# An antibody against ribosome-binding factor A, swap by swap

A tryptophan on a loop is the landmark of our site, offering a broad aromatic face for an antibody to lean against. It belongs to ribosome-binding factor A from Buchnera aphidicola, and our binder is an antibody Fv. Every structure and outcome here comes from computation, and none has been measured at the bench.

Here is the target: MLKNFNRAERLGHCFQKELSYILYHNIHDPRLFHKGTITNVSVSRDFKYGKVFIILWSLQNKKKISQYLKILQNASGFISFLLGKRISLRILPKLFFFHDSSFLEGEKISLILKKK

Here is the starting antibody: VH: DVQLQESGPSLVKPSQTLSLTCSVTGDVFRIVVWSWIRKFPGNRLEYMGYVNINDITDYNPSLKSRISITRDTSKNQYYLDLNSVTTEDTATYYCANANGIYWGQGTLVTVSA VL: DIVLTQSPATLSVTPGNSVSLSCRASQSVDDDLHWYQQKSHESPRLLIKYASTLESGIPSRFRGRGRGTRFRLSINSVETEDFGMYFCQQSEKVPVTFGGGTKLEIK

Computed backbone of the complex, before any changes:
């Protein structure tokens, strides 16, 4: 049914905005504070799960990225609780955090394409 | 590749608002945080602030409520407004992504009566 | 605000010799310290990220080291294209701040 696809899509956009607010204003761990930008949120059709894609905007280092994601995932219960308070959700979604790797390999991909 | 270019007036009178545009072309999806940096005479750099794809802004406290950074995603344009300028705001203004890889060429803005 | 103090303000060197530039932070920035080069009439260019990681396309004669409050940028066998301004920048705490710069000039 198109309604569930559209609702999940709208929730994804809503989650992206609200989670960005939470990460900026409510998360004070200096390893997380002002470090990442959410690039996409994918919400499951049953609204129980959210995949949150993030890039570290200041600079990118595999060790820093892995550390950031581990700390953020360990805080996911708290973040989901805050999200539920802000949006008045019936079901608190389980959040999973992933790195958006499409930005890390851009220069290499451009060089490959130019050589074609 | 990504190209950033600043545009706007090169001369602004004191007490007016300095307004600049950053136009982004090429692989625009590589930039998710748009920042403004200025370089004063004497080579001092100042980070002014940013806006990201989620409309989160963060401004240098030294600029307080004088600064506004906004965007128009339909045009891939990012804007700096700096209110109530004085001659001390004379600088070369750069737009850049926050990770410092992509920079515009810079535009000199002189504040003079 | 975290103050970054760069020294020396000016460094004169004969091409082929090696140099080392200093950046000191007023409080710890861990390894969130980055180095930029700016030549005349150009925009800043990122050289070193996270104190010691060379940015893609930057010659290996550039080397960064440090953690906490004390950082150095080394250039082994300076080339004529290396002359210009060098800035450190921290991203550990907002606002992001830059050092005052070191001018590298021909002796």
């Amino acid at each position: 049914m198109l309604k569930n696809f559209n609702r999940a899509e709208r929730l994804g956009h809503c989650f992206q905005k609200e989670l960005s607010y939470i990460l900026y204003h409510n998360i004070h761990d200096p390893r997380l504070f002002h470090k990442g930008t959410i690039t996409n949120v994918s919400v499951s059709r049953d609204f129980k799960y959210g995949k949150v894609f993030i890039i570290l905007w200041s600079l990118q280092n595999k060790k820093k990225i892995s550390q950031y994601l581990k700390i953020l995932q360990n805080a996911s219960g708290f973040i989901s609780f805050l999200l539920g308070k802000r949006i008045s959700l019936r079901i608190l979604p389980k959040l999973f955090f992933f790195h958006d790797s499409s930005f890390l390999e851009g220069e290499k991909i451009s060089l490959i394409l130019k050589k074609k | 590749d990504v190209q950033l270019q600043e545009s706007g007036p090169s001369l602004v009178k004191p007490s007016q608002t300095l307004s600049l545009t950053c136009s982004v072309t090429g692989d625009v999806f590589r930039i998710v945080v748009w920042s403004w940096i200025r370089k004063f005479p004497g080579n001092r750099l100042e980070y002014m602030g940013y806006v990201n794809i989620n409309d989160i802004t963060d401004y240098n406290p030294s600029l307080k409520s004088r600064i506004s950074i906004t965007r128009d995603t339909s045009k891939n344009q990012y804007y700096l407004d700096l209110n109530s300028v004085t001659t001390e705001d004379t600088a070369t203004y750069y737009c850049a992504n926050a990770n410092g890889i992509y920079w515009g060429q810079g535009t000199l803005v002189t504040v003079s009566a | 605000d975290i103050v970054l103090t760069q020294s020396p303000a000016t460094l004169s060197v004969t091409p082929g010799n090696s140099v080392s530039l200093s950046c000191r932070a007023s409080q710890s920035v861990d390894d969130d310290l980055h180095w930029y080069q700016q030549k005349s009439h150009e925009s800043p260019r990122l050289l070193i990220k996270y104190a010691s990681t060379l940015e893609s396309g930057i010659p290996s004669r550039f080397r960064g080291r440090g953690r906490g409050t004390r950082f150095r940028l080394s250039i082994n066998s300076v080339e004529t294209e290396d002359f210009g301004m060098y800035f450190c920048q921290q991203s550990e705490k907002v606002p992001v701040t830059f050092g005052g710069g070191t001018k590298l000039e021909i002796k």

Numbering runs sequentially along each chain, without an antibody numbering scheme. I label antibody residues heavy or light, and all others belong to the target.

Our tryptophan is Trp57, and at the start heavy Val33, heavy Tyr50 and heavy Ala98 rest against it. Heavy CDR2 lies across the strand around Thr37 and the helix carrying Gln16, Ser20 and Tyr24, while aspartates in light CDR1 face Lys64. Each mutant is built on the running best and compared with it.

## Heavy CDR2 along the strand and helix

We begin with heavy D58F. The original aspartate hydrogen-bonds to Tyr24 and lies against both that ring and His34.

The swap is predicted to improve binding, and it enters the running best. Heavy Phe58 gives up Tyr24 but stays against His34, which gains a hydrogen bond from heavy Tyr50. An aromatic ring may simply be a better neighbour for this histidine than a small polar group.

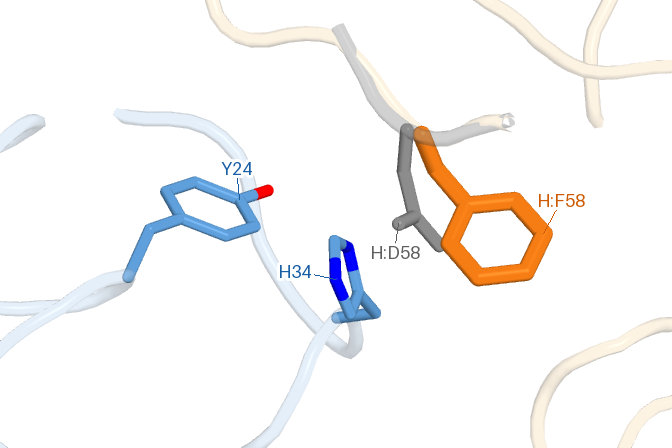
Heavy D58F, with the old side chain in gray, the new one in orange, and target Tyr24 and His34 in blue. Dashes in these pictures mark polar contacts in a single prediction; the discussion ignores those that don't recur across predictions.

In the same loop, heavy I53Q replaces an isoleucine that sits against Thr37 and Thr39.

The modelled interface deteriorates sharply. The glutamine hydrogen-bonds to the backbone of Ile38 and Thr39 and still touches Thr39, but neither it nor heavy Val32 now covers Thr37. The new bonds apparently cannot repay the loss of snug nonpolar packing, and we keep the isoleucine.

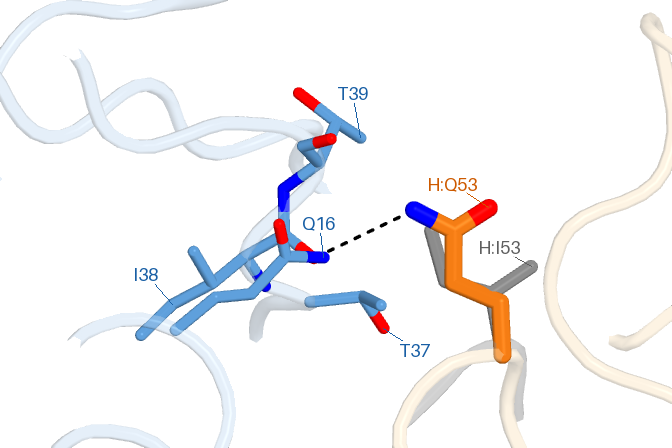
Heavy I53Q beside target Gln16, Thr37, Ile38 and Thr39.

Now we pair heavy N52D with light V96W. The asparagine rests on Thr37, while the valine, in light CDR3, only grazes Trp57.

This mutant is predicted to bind more tightly, so both swaps go forward. Heavy Asp52 adds a hydrogen bond to Thr37, and light Trp96 reaches far enough to press against Trp57. A carboxylate accepts hydrogen bonds well, and a large ring can fill a gap, so either swap or both could be responsible.

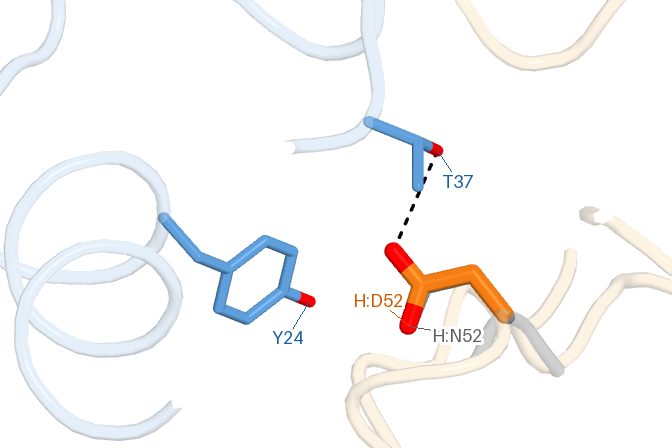
Heavy N52D with target Tyr24 and Thr37.

Consider heavy I53S with light D32H. The isoleucine covers Thr37, and the aspartate forms a salt bridge with Lys64.

The pair is predicted to be deleterious, and we leave it behind. Both new side chains make only glancing contact. Light Asp30 also stops packing against Lys64, and light Glu92 loses a backbone hydrogen bond to Lys35. Uncovering Thr37 would fit what we see with heavy I53Q, though the light chain may share the blame.

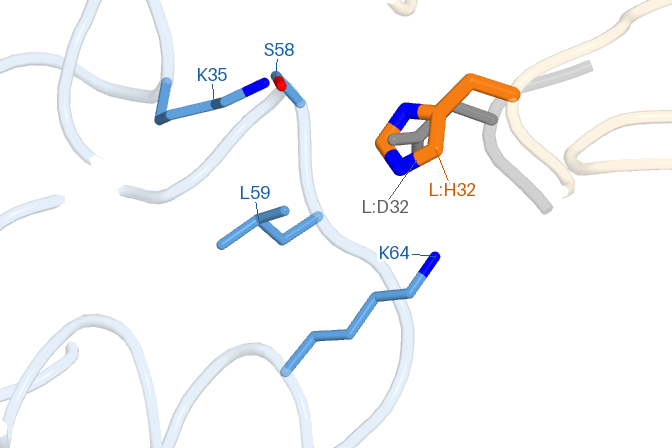
Light D32H among target Lys35, Ser58, Leu59 and Lys64.

Next come heavy N54D and heavy F58S. The asparagine nestles against Gln16 and Ser20, hydrogen-bonding to both and to the backbone of Ile38. The phenylalanine leans on His34.

By the model, this mutant is far less likely to bind, and the running best stands. The antibody cannot be placed reliably, so we have no new contacts to read. Aspartate lacks the amide's hydrogen-bond donor and serine lacks the ring, and either loss might matter.

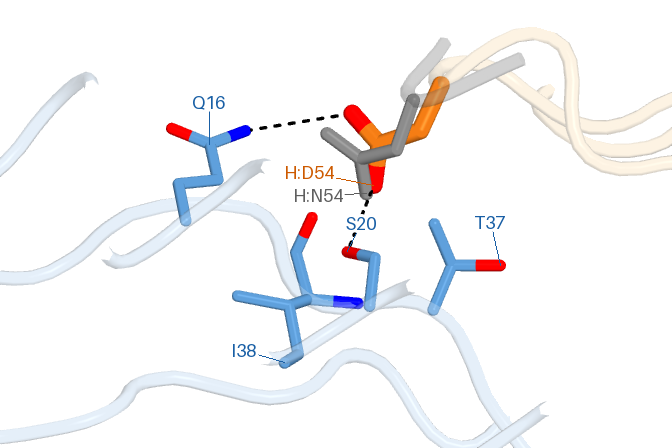
Heavy N54D with target Gln16, Ser20, Thr37 and Ile38.

## Light CDR1 opposite Lys64

On the other chain, light D31R reverses the charge of an aspartate that pairs with Lys64.

The swap is predicted to be neutral and is not kept. The arginine finds no lasting partner, and light Asp30 loses its packing against Lys64. With other acidic residues nearby, this particular salt bridge is probably dispensable.

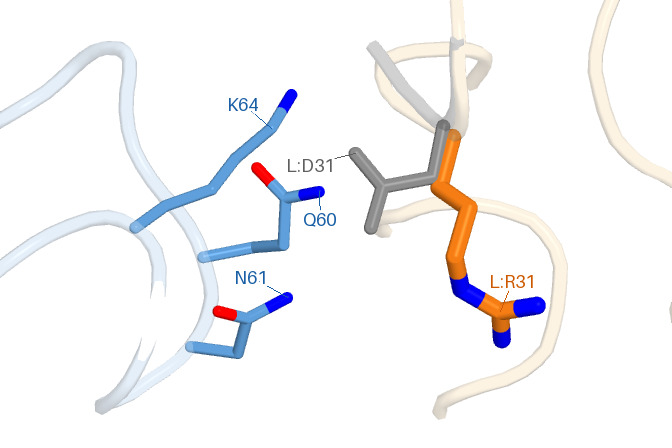
Light D31R near target Gln60, Asn61 and Lys64.

One position back, light D30W replaces an aspartate that both lies against Lys64 and forms a salt bridge with it.

Predicted binding hardly moves, so the aspartate stays. The tryptophan keeps the packing without the charge, and elsewhere heavy Asn97 gains a hydrogen bond to Glu105. Lysine's long hydrocarbon stem may make a ring an acceptable neighbour.

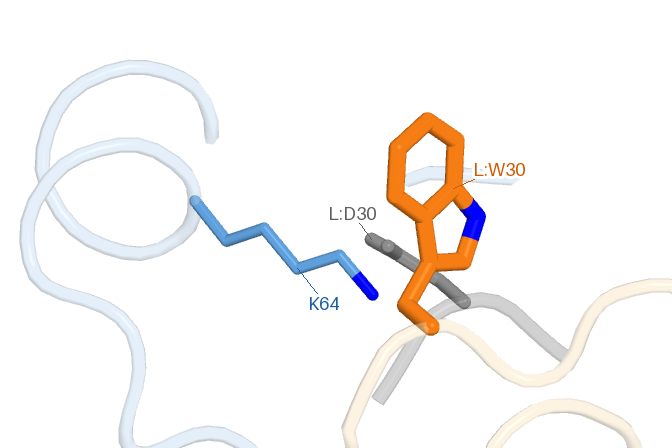
Light D30W and target Lys64.

## From Gln16 to the His34 loop

Back in heavy CDR2, we try heavy D52Q with heavy N54Q. The aspartate touches and hydrogen-bonds to Thr37, and the asparagine links Gln16, Ser20 and Ile38.

The mutant is predicted to bind much more weakly, and we discard it. Heavy Gln52 keeps a bond to Thr37 but loses the packing, while heavy Gln54 touches Gln16 and Ser20 without any of the old hydrogen bonds. The antibody shifts on the target, which suggests that longer side chains fit this spacing poorly.

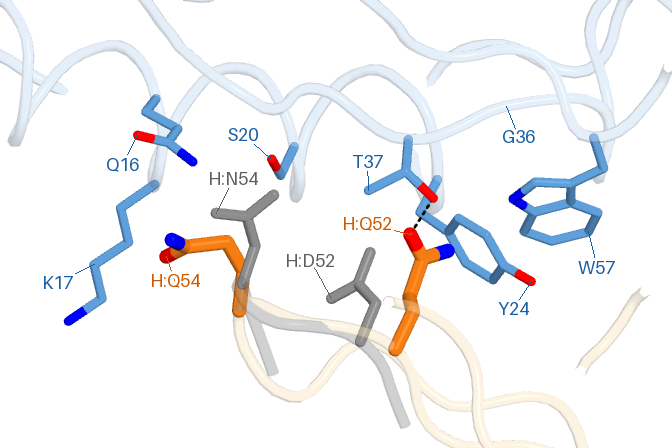
Heavy N54Q and heavy D52Q, with target residues including Gln16, Ser20 and Thr37.

Take heavy F29K with light V94M. The phenylalanine, in heavy CDR1, just brushes Phe103. The valine, in light CDR3, sits against Phe33 and His34.

The modelled interface improves, and both swaps join the running best. Heavy Lys29 still only brushes Phe103, and light Met94 holds His34 while letting go of Phe33. These contacts do not explain the gain, and we cannot assign it to either swap.

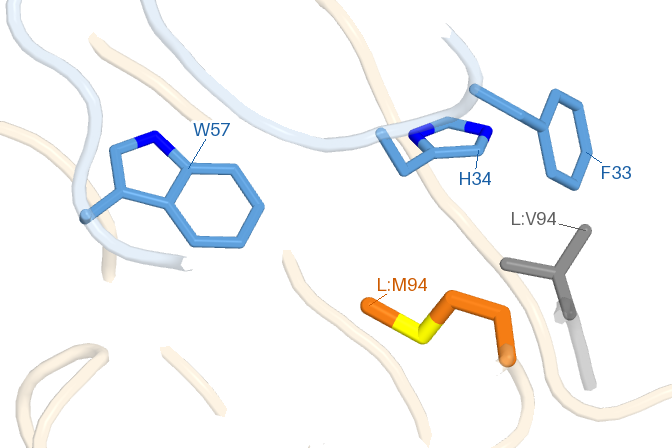
Light V94M beside target Phe33, His34 and Trp57.

Now we combine heavy R30S with heavy N54L. The arginine, in heavy CDR1, lies on Phe103, bonds backbone to backbone with Gly106, and holds Glu107 by a salt bridge and a hydrogen bond. The asparagine has its familiar bonds to Gln16, Ser20 and Ile38.

Together they are predicted to impair binding severely, and neither is kept. Heavy Ser30 retains only the Gly106 bond. Heavy Leu54 touches Gln16 and Ile38, but its side chain cannot hydrogen-bond. Losing that polar network is a plausible cause, although this mutant also sheds the arginine's contacts.

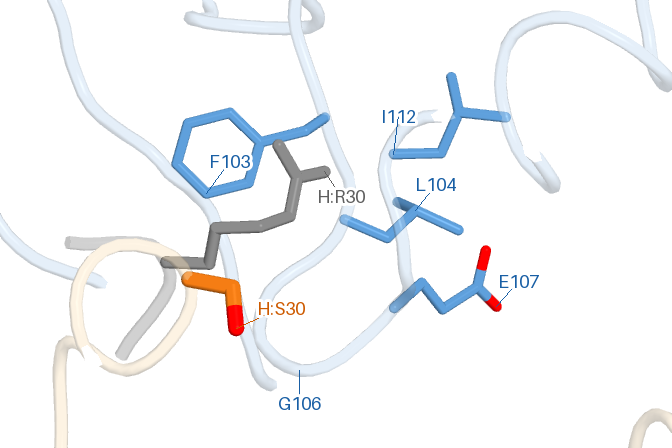
Heavy R30S with target Phe103, Leu104, Gly106, Glu107 and Ile112.

Heavy Y50S and heavy F58S turn two rings into serines. Both rings lie against His34, and the tyrosine also hydrogen-bonds to it and touches Trp57.

This mutant is less likely to bind, by the model, so the rings stay. Both serines contact Trp57, and heavy Ser58 touches and bonds to His34. But the antibody moves, gaining contacts at Ser58 and Leu59 while losing some at Glu105 and Gly106. The rings may act as spacers that set how it sits.

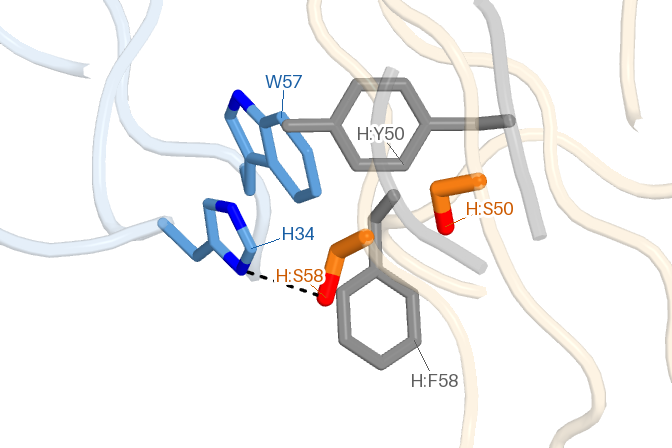
Heavy Y50S and heavy F58S with target His34 and Trp57.

## The CDR3 loops and the stretch around Gly106

Our next mutant carries heavy I101Y and light D32S. The isoleucine, in heavy CDR3, rests on Gly106 and Lys108, and the aspartate pairs with Lys64.

The modelled interface is about as good as before, and the running best is unchanged. The tyrosine only skims Gly106 and Lys108, the serine has no stable contact, and heavy Asn97 gains packing against Glu105. Neither original side chain seems essential.

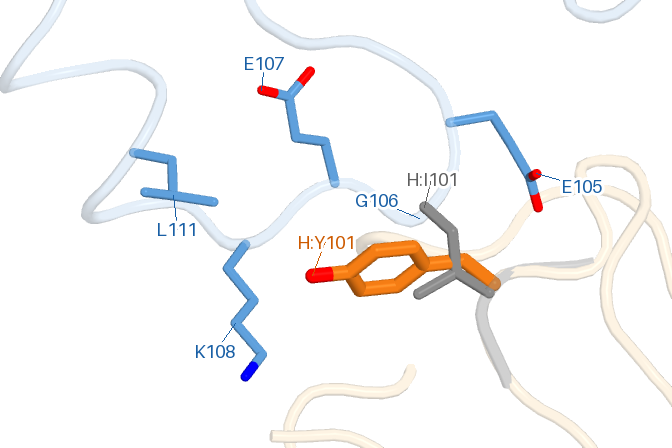
Heavy I101Y beside target Glu105, Gly106, Glu107, Lys108 and Leu111.

With light M94Q, we exchange the methionine on His34 for a polar side chain of similar length.

The model finds this mutant about equally likely to bind, and methionine remains. The glutamine settles against Phe33 instead, so this position may have a choice of neighbouring rings.

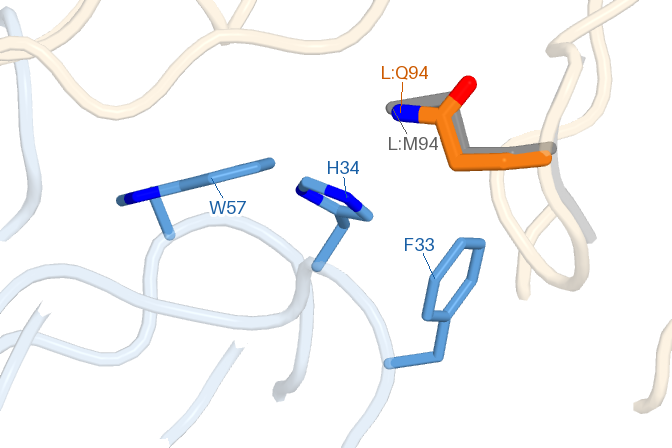
Light M94Q with target Phe33, His34 and Trp57.

Heavy N99R and heavy I101E put two charges into heavy CDR3. The asparagine bonds to the backbone of Glu105, and the isoleucine covers Gly106 and Lys108.

The predicted effect is neutral, and we adopt neither. Heavy Arg99 bonds to the backbone of Leu56 and lies against Trp57. Heavy Glu101 keeps Gly106 but approaches the like-charged Glu105, which loses its bond to heavy Val32. Gains and losses may roughly cancel.

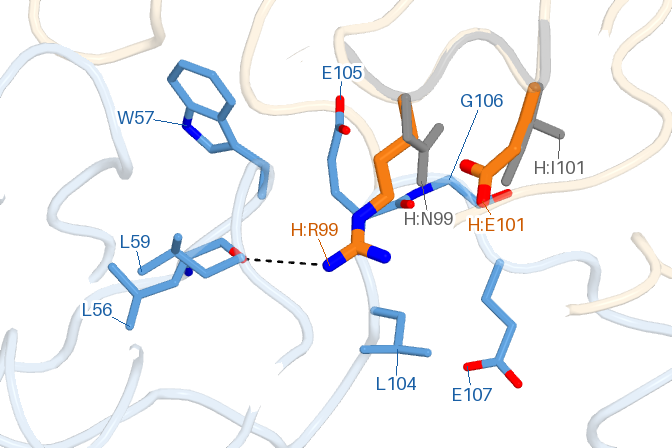
Heavy N99R and heavy I101E, with target residues including Leu56, Trp57, Glu105 and Gly106.

Heavy R30S returns, this time with light T53N. The arginine engages Phe103, Gly106 and Glu107, while the threonine, in light CDR2, scarcely reaches Gln60.

Predicted binding stays level, and so we keep the running best. The serine merely grazes Phe103, and light Asn53 gains a hydrogen bond to Gln60. This points to heavy N54L as the main cause of the earlier large loss, though the new bond could be masking a cost here.

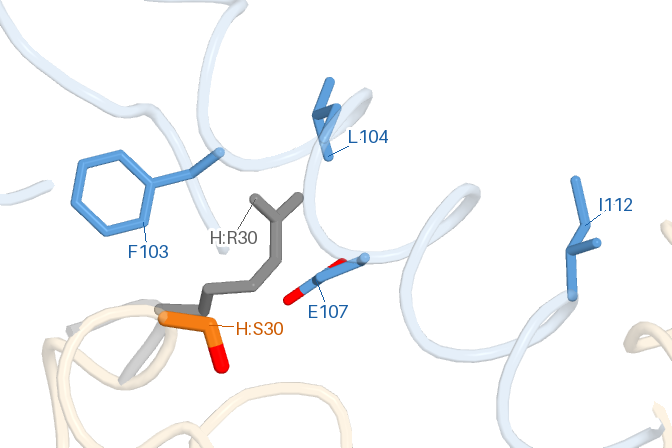
Heavy R30S near target Phe103, Leu104, Glu107 and Ile112.

Now take heavy Y102I with light D32L. The tyrosine, in heavy CDR3, lies over Gly106 and Lys108 and bonds to the Gly106 backbone. The aspartate makes its salt bridge to Lys64.

The mutant is predicted to bind about as tightly, and is not carried forward. The isoleucine has no consistent partner, and the leucine only brushes Ser58, Leu59 and Lys64. The lost contacts presumably contribute little.

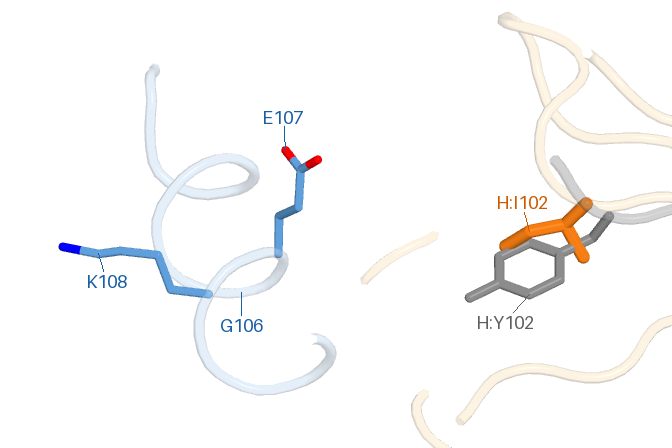
Heavy Y102I with target Gly106, Glu107 and Lys108.

## Around Trp57 and Tyr24

Heavy V33L and heavy I101L both introduce leucine. The valine touches Trp57, and the isoleucine touches Gly106 and Lys108.

The modelled interface neither improves nor deteriorates appreciably, leaving the running best in place. Heavy Leu33 still meets Trp57, while heavy Leu101 has only a faint contact with Glu107. There seems to be room beside the tryptophan for a slightly larger aliphatic group.

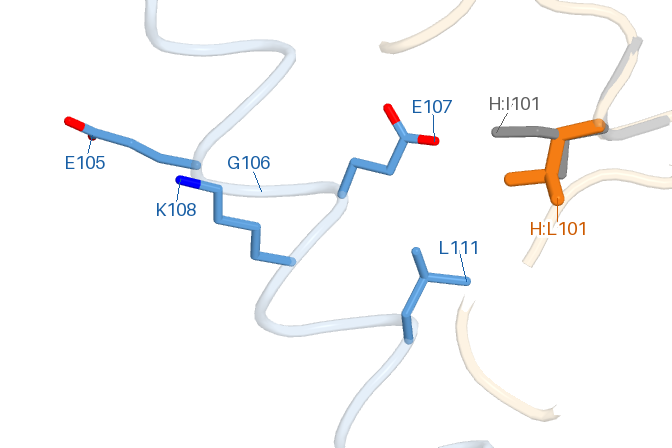
Heavy I101L with target Glu105, Gly106, Glu107, Lys108 and Leu111.

We turn to heavy D52L with heavy I56W. The aspartate sits on Thr37 and bonds to it, and the isoleucine fits against Ser20 and Tyr24.

The pair is predicted to be strongly deleterious, and we set it aside. No trustworthy arrangement of the complex emerges, so contacts cannot tell us why. Leucine cannot replace the hydrogen bond, and tryptophan may crowd the helix.

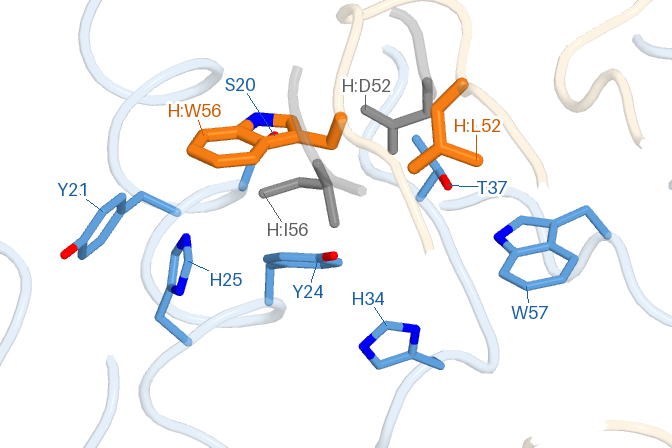
Heavy I56W and heavy D52L, with target residues including Ser20, Tyr24 and Thr37.

## The whole interface

The best design overall carries heavy F29K, N52D and D58F, together with light V94M and V96W. It is predicted to bind far more tightly than the start, and its interface is modelled with confidence.

Here is its sequence: VH: DVQLQESGPSLVKPSQTLSLTCSVTGDVKRIVVWSWIRKFPGNRLEYMGYVDINDITFYNPSLKSRISITRDTSKNQYYLDLNSVTTEDTATYYCANANGIYWGQGTLVTVSA VL: DIVLTQSPATLSVTPGNSVSLSCRASQSVDDDLHWYQQKSHESPRLLIKYASTLESGIPSRFRGRGRGTRFRLSINSVETEDFGMYFCQQSEKMPWTFGGGTKLEIK

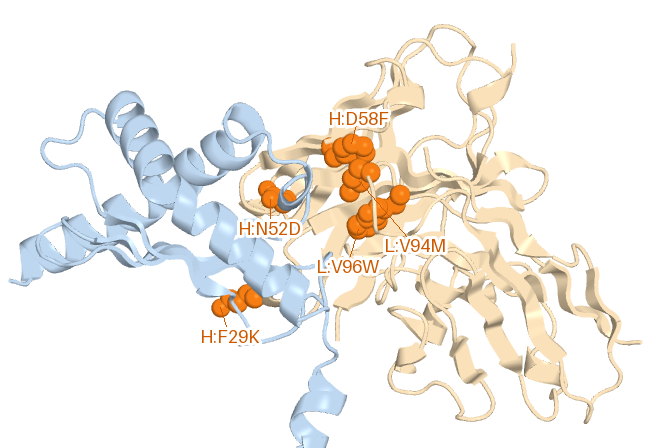
The whole final complex, with the target in pale blue, the antibody in pale orange, and side chains that differ from the start as orange spheres.

So what does this target want? The predictions favor, above all, a closely fitted heavy CDR2. That means a short hydrogen-bond acceptor like heavy Asp52 at Thr37, nonpolar heavy Ile53 beside it, and the compact amide of heavy Asn54 linking helix to strand. Heavy Ile56 against the helix also looks worth keeping. Of these four, only heavy Ile53 is tested alone, so the others rest on paired swaps.

Around His34 and Trp57, the predictions favor aromatic rings: heavy Phe58 most directly, with heavy Tyr50 and light Trp96 supported by pairs. They are more permissive at the tested positions of heavy CDR3, at light Met94, and among the light CDR1 aspartates, where no single salt bridge to Lys64 appears essential.

By the model, the things to avoid are trading the packing on Thr37 for polar contacts, shrinking both rings beside His34, and making the short polar residues of heavy CDR2 longer or greasier.